Lecture notes: point mutations in a minibinder against a DUF3363 domain protein

The target is a DUF3363 domain-containing protein from Novosphingobium resinovorum.

Target sequence: MAIEVLAKRPLAQLATFDDVTWLDHELSDSHASGARDQGFGRELRGALAVRRQWLVEEDLAHEDAHGFRLRRGALAQLQRRELLRLAEEVSRDLGKTYVEAASEVRIEGRIARRIEAEAGGYAVIENARDFTLVPWSRDFARQVGKAGAGIVRDDTMPHWTLQRGRQGPEIG
Starting binder, a 63-residue minibinder: NKYGFRILKYPEEFLEFLSKISEKEREEVFRELRKIFKKYKGDILLVRIRVNGNEVPIVGKSQ

Predicted complex (target, then binder):
């Protein structure tokens, strides 16, 4: 059983939203099963049509006699737009500078909160001067409010470890 | 309803979906929906529900 929050806004607003939407995943997958001509099915077909046009206008997709295709990296580009928008929002809320997480670079800080995003969300890792956003992991749920450290890897999953005095006693 | 949310769109599709799944599965769906709408209190949510080979969207809001 799976229950997913697809959006916090109507389909019409998603169709031209300036960063990643679940409509983009529907378009990158093979075919969504046909829906009814009324209700959600009709609304979804309409939103997908507008989204395809929007993606072509944004130079993120191509459409010709052979059909519609997302350009290479289009989803990643849209996901980065979402990340940067969220970083700007958190920066205003915290009054701190966003520092982008770099691959293979150690990140330290307090796991301040989760923020929601199309692909499951981000953890806000905060220190005195700045913050970063890392993809949310189930392991973070118990660690909100606690200090930690981790490394963002080139692969899809950051590796994160709770930090709690890690060093042994200073003198035995 | 008694689960603390209401369906704003696609109620007929939702009822049809419920008729295709077991009573145990219906209870689980409502339990999970209650958690979701409680977490996002005040928001209007588009939610997709999948149980086995059945799926339905709803638009709902916490009461």
């Amino acid at each position: 059983m799976a229950i997913e929050v697809l959006a916090k806004r109507p389909l019409a607003q998603l169709a031209t939203f300036d960063d990643v939407t679940w409509l983009d995943h529907e378009l990158s997958d093979s075919h969504a099963s046909g829906a009814r001509d009324q209700g959600f099915g009709r609304e979804l077909r309409g939103a997908l049509a507008v989204r395809r046009q929007w993606l072509v206008e944004e130079d993120l997709a191509h459409e010709d006699a052979h059909g519609f295709r997302l350009r290479r990296g289009a989803l990643a580009q849209l996901q980065r737009r979402e990340l940067l928008r969220l970083a700007e929002e958190v920066s205003r809320d915290l009054g701190k500078t966003y520092v982008e997480a770099a691959s293979e670079v150690r990140i330290e800080g307090r796991i301040a909160r989760r923020i929601e995003a199309e692909a499951g969300g981000y953890a806000v890792i905060e220190n005195a001067r700045d913050f970063t956003l890392v993809p949310w992991s189930r392991d973070f749920a118990r660690q909100v409010g606690k200090a930690g450290a981790g490394i963002v890897r080139d692969d899809t999953m950051p590796h994160w470890t709770l930090q709690r005095g890690r060093q042994g006693p200073e003198i035995g | 309803n008694k689960y603390g949310f209401r369906i704003l769109k696609y109620p007929e599709e939702f009822l049809e979906f419920l008729s295709k799944i077991s009573e145990k599965e219906r209870e689980e769906v409502f339990r999970e929906l209650r958690k979701i709408f409680k977490k996002y209190k005040g928001d209007i949510l588009l939610v997709r529900i999948r149980v086995n080979g059945n799926e339905v969207p709803i638009v709902g809001k916490s009461q």

Every structure and every outcome below is computed, not measured: a structure prediction model scored each interface, and whether any of these designs really binds is unknown.

1. The first mutant carried Y10F, in the loop after the binder's first strand. It was inferior to the starting design by the score, so the starting design remained the incumbent. Tyr10 had packed against the target's Gly39, Phe40 and Glu43 and hydrogen-bonded to Glu43. Phe10 kept all the packing but lost that hydrogen bond, as it had to: phenylalanine is tyrosine without the hydroxyl. The binder's Tyr40 also lost its hydrogen bond to the target's Glu116. The likely reason for the drop is the missing polar contact at Glu43, a charged residue that a bare ring cannot satisfy.

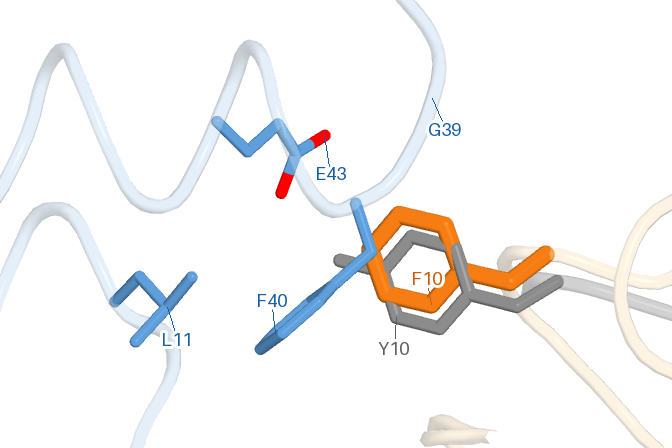
Close-up of Y10F, with the old side chain in gray, the new one in orange and the target's Leu11, Gly39, Phe40 and Glu43 in blue. Dashes in these pictures mark polar contacts in a single prediction; the text follows the consensus of the predictions, so the two can differ.

2. Next came R50K, in the binder's second strand, which lies along the target's N-terminal strand. Predicted affinity was essentially unchanged, and the incumbent stayed. Arg50 had met the target's Ala2 through a hydrogen bond between the two backbones, and Lys50 made the same one. Since the recorded contact belongs to the backbone and the positive charge was kept, it is reasonable to infer that this swap had little to disturb.

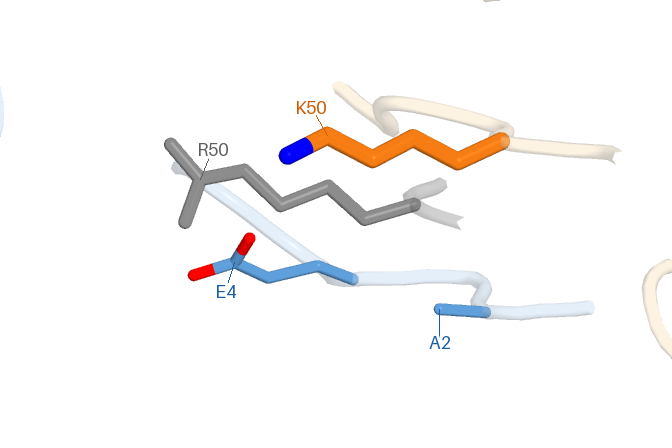
Close-up of R50K, with the target's Ala2 and Glu4.

3. V47I, in the same strand, gave a mutant whose computed binding was level with the incumbent's, and it was not carried forward. Val47 had only grazed the target's Ile3, Glu4, Val5 and Leu6. The larger Ile47 packed properly against Val5, while Leu33, on the binder's second helix, lost its contact with Ile3. One nonpolar contact was gained and another given up, which may be why the score hardly moved.

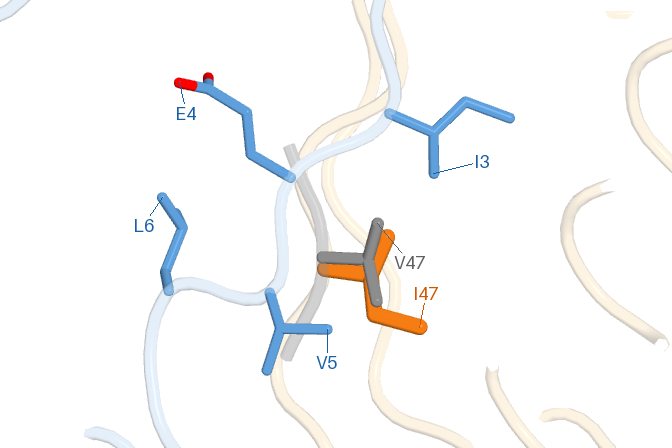
Close-up of V47I, with the target's Ile3, Glu4, Val5 and Leu6.

4. L46W, one position earlier in the strand, was predicted to weaken binding severely, and the incumbent stood. Leu46 had paired backbone to backbone with the target's Leu6 and Ala7, while its side chain packed against Leu6, Leu11 and Trp22. With Trp46 the model could no longer place the binder confidently, so the mutant has no contacts worth reading. Size is the probable culprit: tryptophan is far bulkier than leucine, and this side chain sits among several target residues.

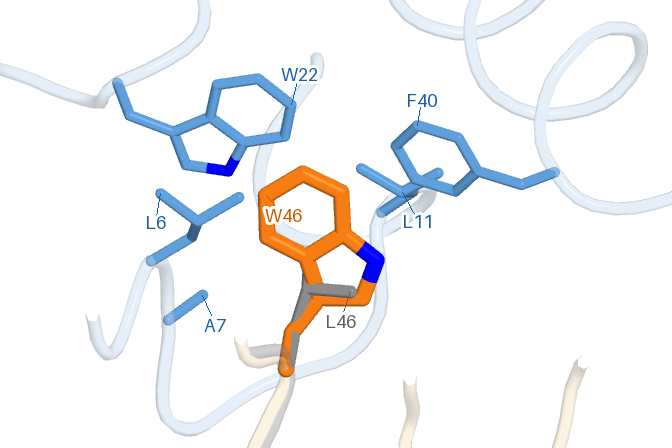
Close-up of L46W, the mutant laid onto the earlier design's pose, with the target's Leu6, Ala7, Leu11, Trp22 and Phe40.

5. L46Y put a different aromatic residue at the same place. By the score this mutant too was far inferior, and the incumbent was kept. Again the contacts of Leu46 with Leu6, Ala7, Leu11 and Trp22 gave way to a placement the model did not trust. Tyrosine is smaller than tryptophan but still larger than leucine, and it brings a polar hydroxyl to a mostly nonpolar patch of the target. Bulk remains the explanation that would cover both mutants, though it is an inference.

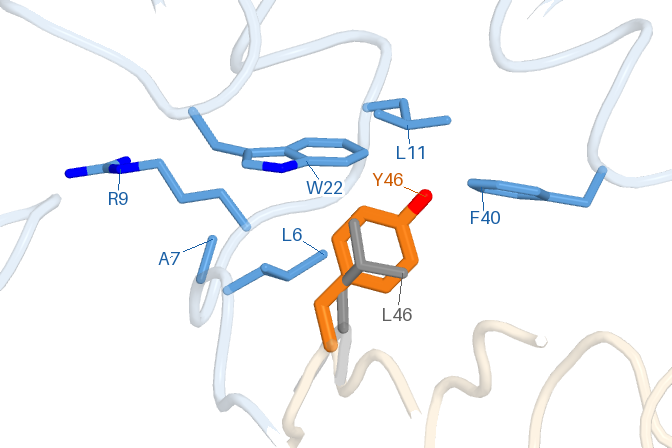
Close-up of L46Y, with the target's Leu6, Ala7, Arg9, Leu11, Trp22 and Phe40.

6. R50Q returned to the second strand, this time removing the positive charge. The mutant was expected to bind about as well as the incumbent, which was retained. Gln50 kept the backbone hydrogen bond to the target's Ala2, just as Lys50 had. Taken together, the two mutants suggest that neither the charge nor the exact side chain at this position matters much to the prediction.

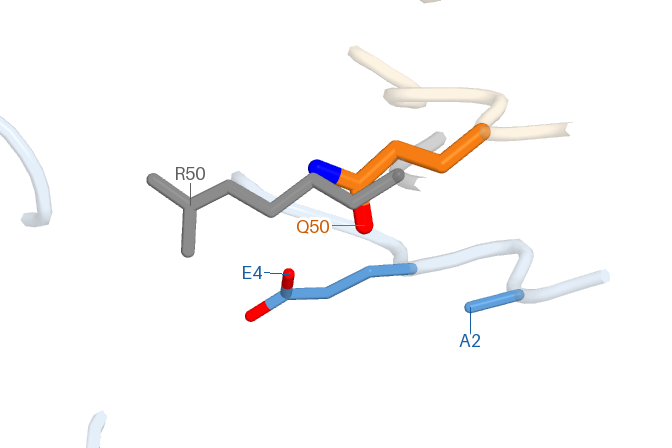
Close-up of R50Q, with the target's Ala2 and Glu4.

7. P57L changed a residue in the binder's third strand. Computed binding went down, and the incumbent held its place. Pro57 had packed against the target's Phe40; Leu57 touched both Phe40 and Trp22, and the binder's Tyr40 gained a contact with Val5. Over on the second helix, Glu32 lost its packing on Met1 and Leu33 its packing on Ile3. Contacts were both won and lost, and they do not clearly account for the result.

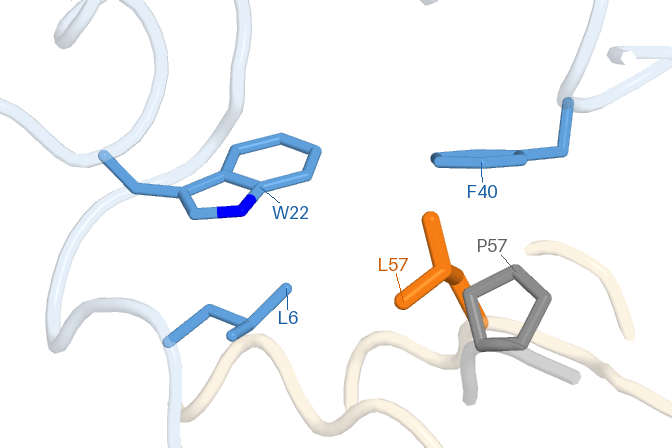
Close-up of P57L, with the target's Leu6, Trp22 and Phe40.

8. E16W placed a large aromatic residue on the binder's first helix. The score saw no real difference, so the incumbent was unchanged. Glu16 had made no steady contact with the target, and neither did Trp16. A side chain that does not reach the partner has little direct way to alter binding, which fits the flat outcome.

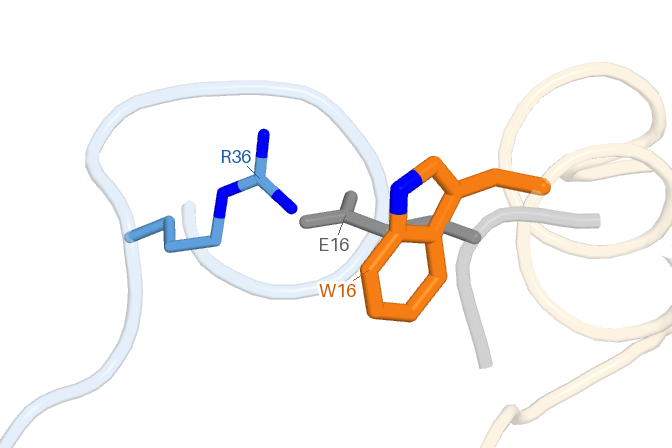
Close-up of E16W, with the target's Arg36.

9. D43F, in the loop leading into the binder's second strand, gave a mutant that was superior by the score, and it became the new incumbent. Asp43 had formed a salt bridge with the target's Lys8. Phe43 gave that up and packed against the same lysine instead, while the binder's Tyr40 lost its hydrogen bond to Glu116. The gain arrived despite two lost polar contacts. A plausible reading is that a broad nonpolar ring against the carbon chain of Lys8 is worth more here than the salt bridge was.

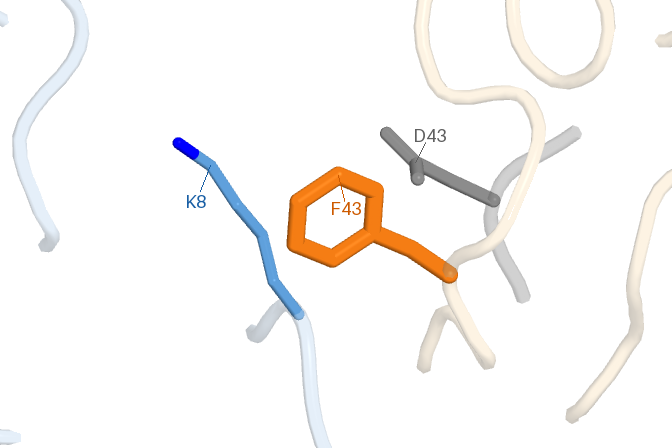
Close-up of D43F, with the target's Lys8.

10. Three mutations were then made together on the D43F design: I36L in the second helix, Y40E in the loop after it, and P57E in the third strand. This mutant was expected to be a weaker binder, and D43F remained the incumbent. Ile36 had packed on the target's Ile3, whereas Leu36 packed on Val5. Tyr40 had touched Lys8 and Glu116; Glu40 kept Lys8, adding a salt bridge, but lost Glu116. Position 57 moved from Phe40 to Leu6, and Leu46 lost Trp22. The whole pose shifted, so the drop cannot be pinned on any one mutation. Placing a glutamate near the target's own Glu116 may have been part of the cost.

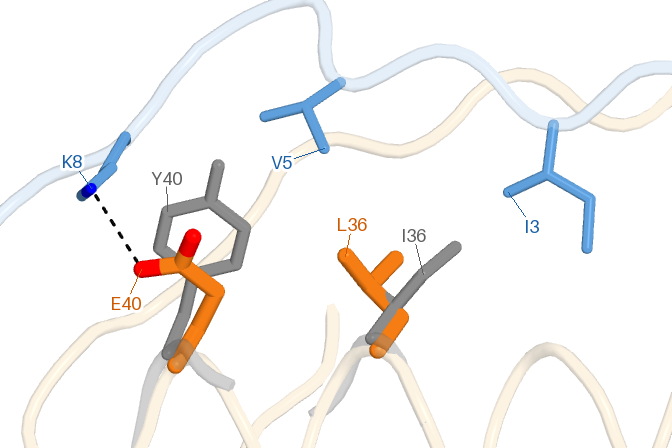
Close-up of Y40E and I36L, the old binder laid onto the new pose, with the target's Ile3, Val5 and Lys8.

11. P57F, again on the D43F design, came out ahead: predicted affinity increased, and the incumbent now carried D43F and P57F. Pro57 had met only the target's Phe40, but Phe57 packed against Leu6, Trp22 and Phe40. On the second helix Val29 gained Ile3, while Glu32 lost Met1 and Leu33 lost Ile3. The probable benefit is a large aromatic surface covering a nonpolar patch. Leu57, tried earlier, had reached Trp22 and Phe40 but not Leu6.

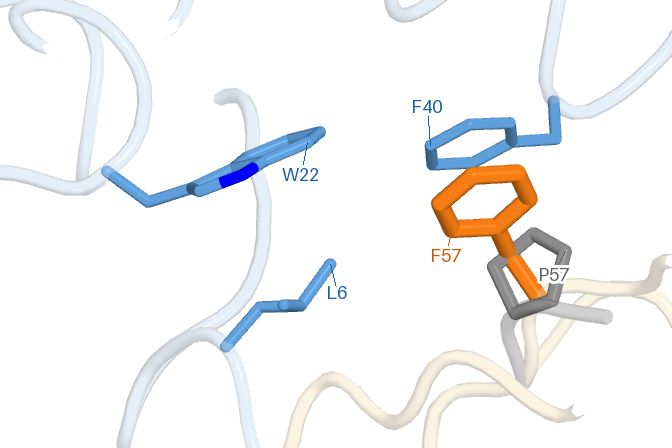
Close-up of P57F, with the target's Leu6, Trp22 and Phe40.

12. E32R reversed a charge on the second helix. The mutant scored on a par with the incumbent and was not carried forward. Glu32 had packed on the target's Ile3. Arg32 kept that contact, packed on Met1 as well, and its side chain hydrogen-bonded to the backbone of Met1; Val29 also came to rest on Met1. The contact list grew without a matching rise in the score, and the contacts alone do not say why.

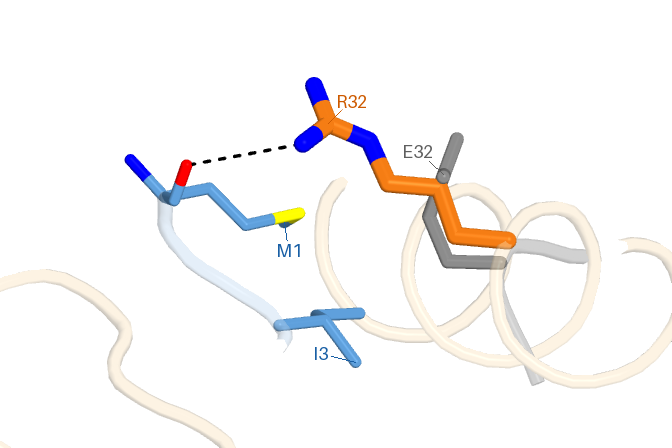
Close-up of E32R, with the target's Met1 and Ile3.

13. V47I was tried a second time, now beside Phe43 and Phe57. Once more the prediction was a tie, and the incumbent stayed. Val47 had brushed the target's Ile3, Glu4 and Val5, and Ile47 settled against Val5, as it had in the starting design. The extra nonpolar bulk was evidently tolerated, but by itself it probably adds too little contact to shift the score.

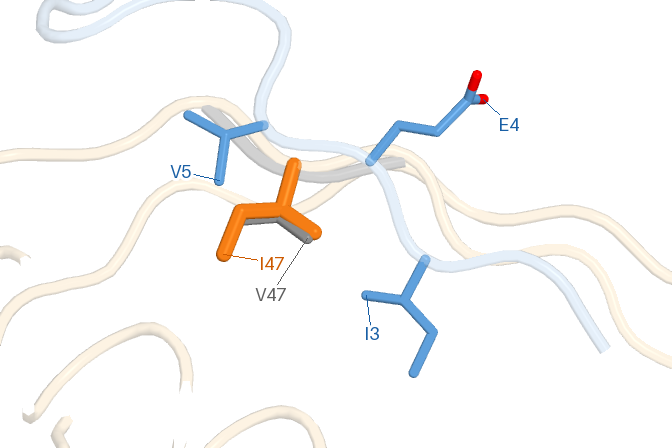
Close-up of V47I, with the target's Ile3, Glu4 and Val5.

14. R6K, in the binder's first strand, swapped one positive residue for another. Computed binding stayed where it was, as did the incumbent. Neither Arg6 nor Lys6 held a steady contact with the target. Val29, on the second helix, lost its packing on Ile3, with no visible penalty. A conservative change away from the interface would be expected to do little.

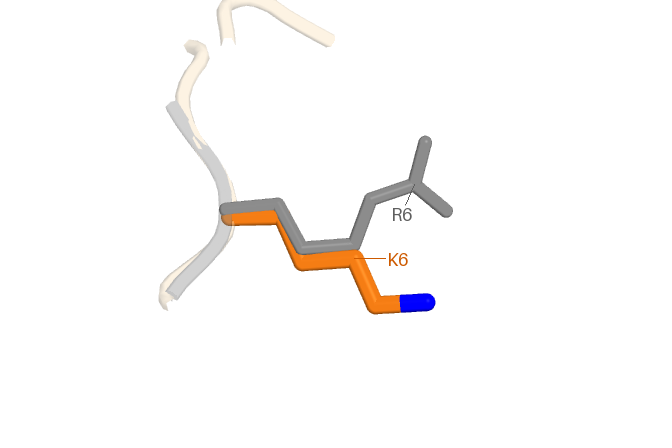
Close-up of R6K, where no target residue is close enough to be drawn.

15. Y10R, L33K and R48Q went in together, in the first loop, the second helix and the second strand. Predicted affinity decreased sharply, and the D43F and P57F design remained the incumbent. Tyr10 had packed on the target's Gly39, Phe40 and Glu43 and hydrogen-bonded to Glu43; Leu33 had only skimmed Ile3; Arg48 had paired with Glu4 through the backbone, formed a salt bridge with it and packed on Leu6. The mutant had no trustworthy placement, so its new contacts are unknown. Losing the positive charge opposite Glu4 may have hurt, but the three mutations cannot be separated.

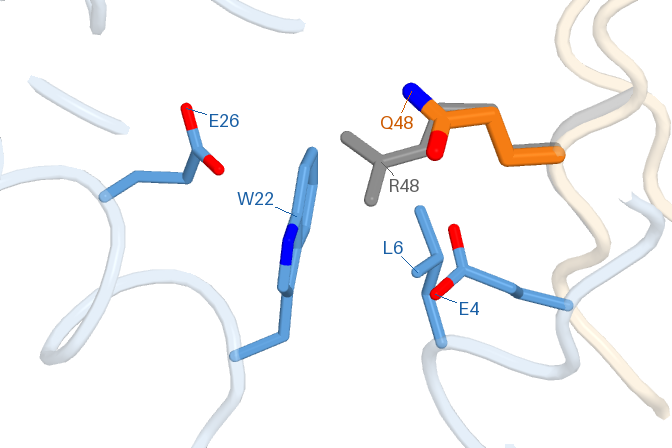
Close-up of R48Q, the mutant laid onto the earlier design's pose, with the target's Glu4, Leu6, Trp22 and Glu26.

16. P11A, in the first helix, was combined with E32R and V47I. This mutant was predicted to strengthen binding, and all three mutations joined D43F and P57F in the new incumbent. Position 11 had no steady target contact before or after. Arg32 again packed on the target's Met1 and Ile3 and hydrogen-bonded to the backbone of Met1, and Ile47 packed on Val5. Val29 gained Met1, and Phe43 gained Glu116. E32R and V47I had each been neutral alone on this same background, and P11A was never tested alone, so the gain belongs to the set. Whether it came from P11A or from the combination is open.

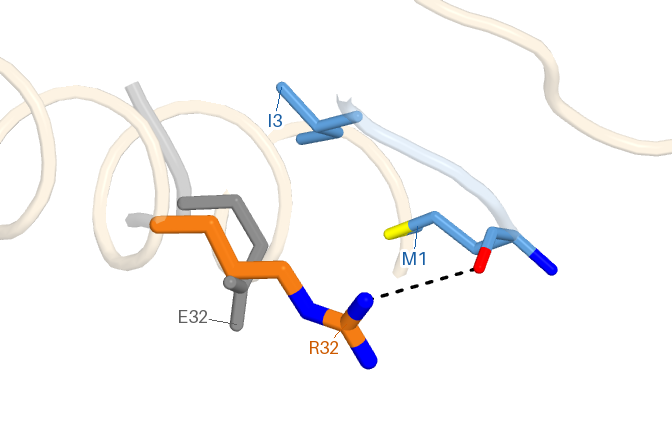
Close-up of E32R, with the target's Met1 and Ile3.

17. E28D in the second helix, R50M in the second strand and F57L in the third were made together. The mutant was far inferior by the score, and the incumbent was kept. Asp28 still packed on the target's Met1, and Met50 kept the backbone hydrogen bond to Ala2. Leu57, however, touched only Phe40, where Phe57 had also covered Leu6 and Trp22, and Arg32 lost its hydrogen bond to the backbone of Met1. The shrunken nonpolar contact at position 57 is a likely contributor, though the trio hides each mutation's share.

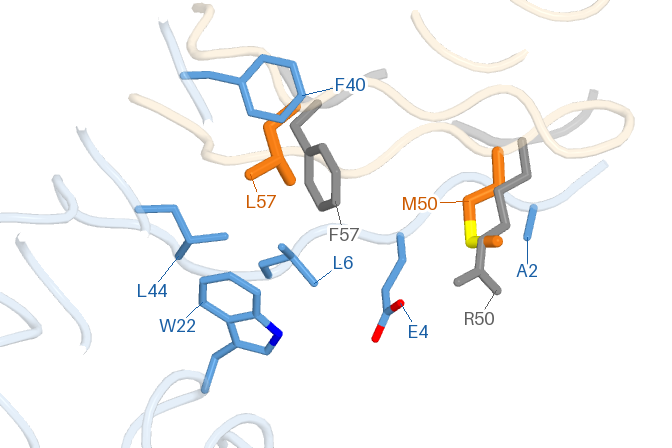
Close-up of F57L and R50M, with the target's Ala2, Glu4, Leu6, Trp22, Phe40 and Leu44.

The best design overall was the mutant from paragraph 16, carrying P11A, E32R, D43F, V47I and P57F. It is predicted to be a far stronger binder than the starting design.

Final binder sequence: NKYGFRILKYAEEFLEFLSKISEKEREEVFRRLRKIFKKYKGFILLIRIRVNGNEVFIVGKSQ

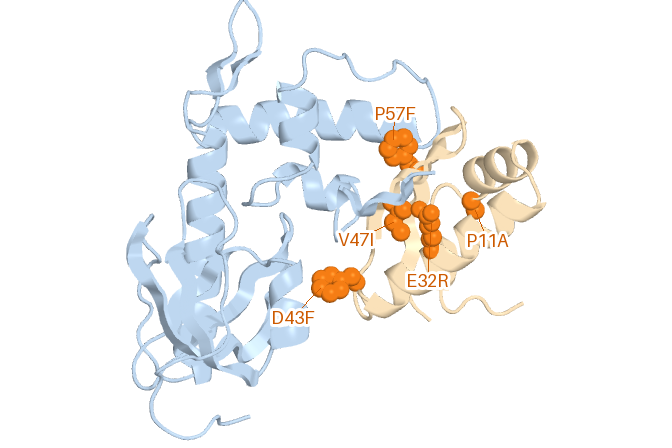
The whole final complex, target in pale blue and binder in pale orange, with the side chains that differ from the start shown as orange spheres.

What this target wants from a binder

The predictions favor a binder whose second strand pairs with the target's N-terminal strand, with nonpolar side chains closing over the patch formed by Leu6, Leu11, Trp22 and Phe40. Position 46 is the strictest site tested: keep leucine, since both larger aromatic residues were predicted to be very damaging. Position 57 favors phenylalanine. Leucine scored below proline there, and the mutants that put glutamate in place of proline, or leucine in place of phenylalanine, also fell, though in company with other mutations.

At position 10, keep tyrosine, which offers both a ring for Phe40 and a hydrogen bond to Glu43. At position 43, an aromatic ring against Lys8 was preferred to an acid. Arg48 pairs its charge with Glu4 and is best left alone, although its only replacement was tested alongside two others.

Other positions are forgiving. Position 50 accepted lysine or glutamine, apparently because its contact runs through the backbone, and isoleucine at 47 and arginine at 32 were neutral alone. Changes at 6 and 16, away from the target, did nothing noticeable.

Avoid oversized side chains at 46, the loss of polar contact with Glu43, and, more tentatively, new acids near Glu116.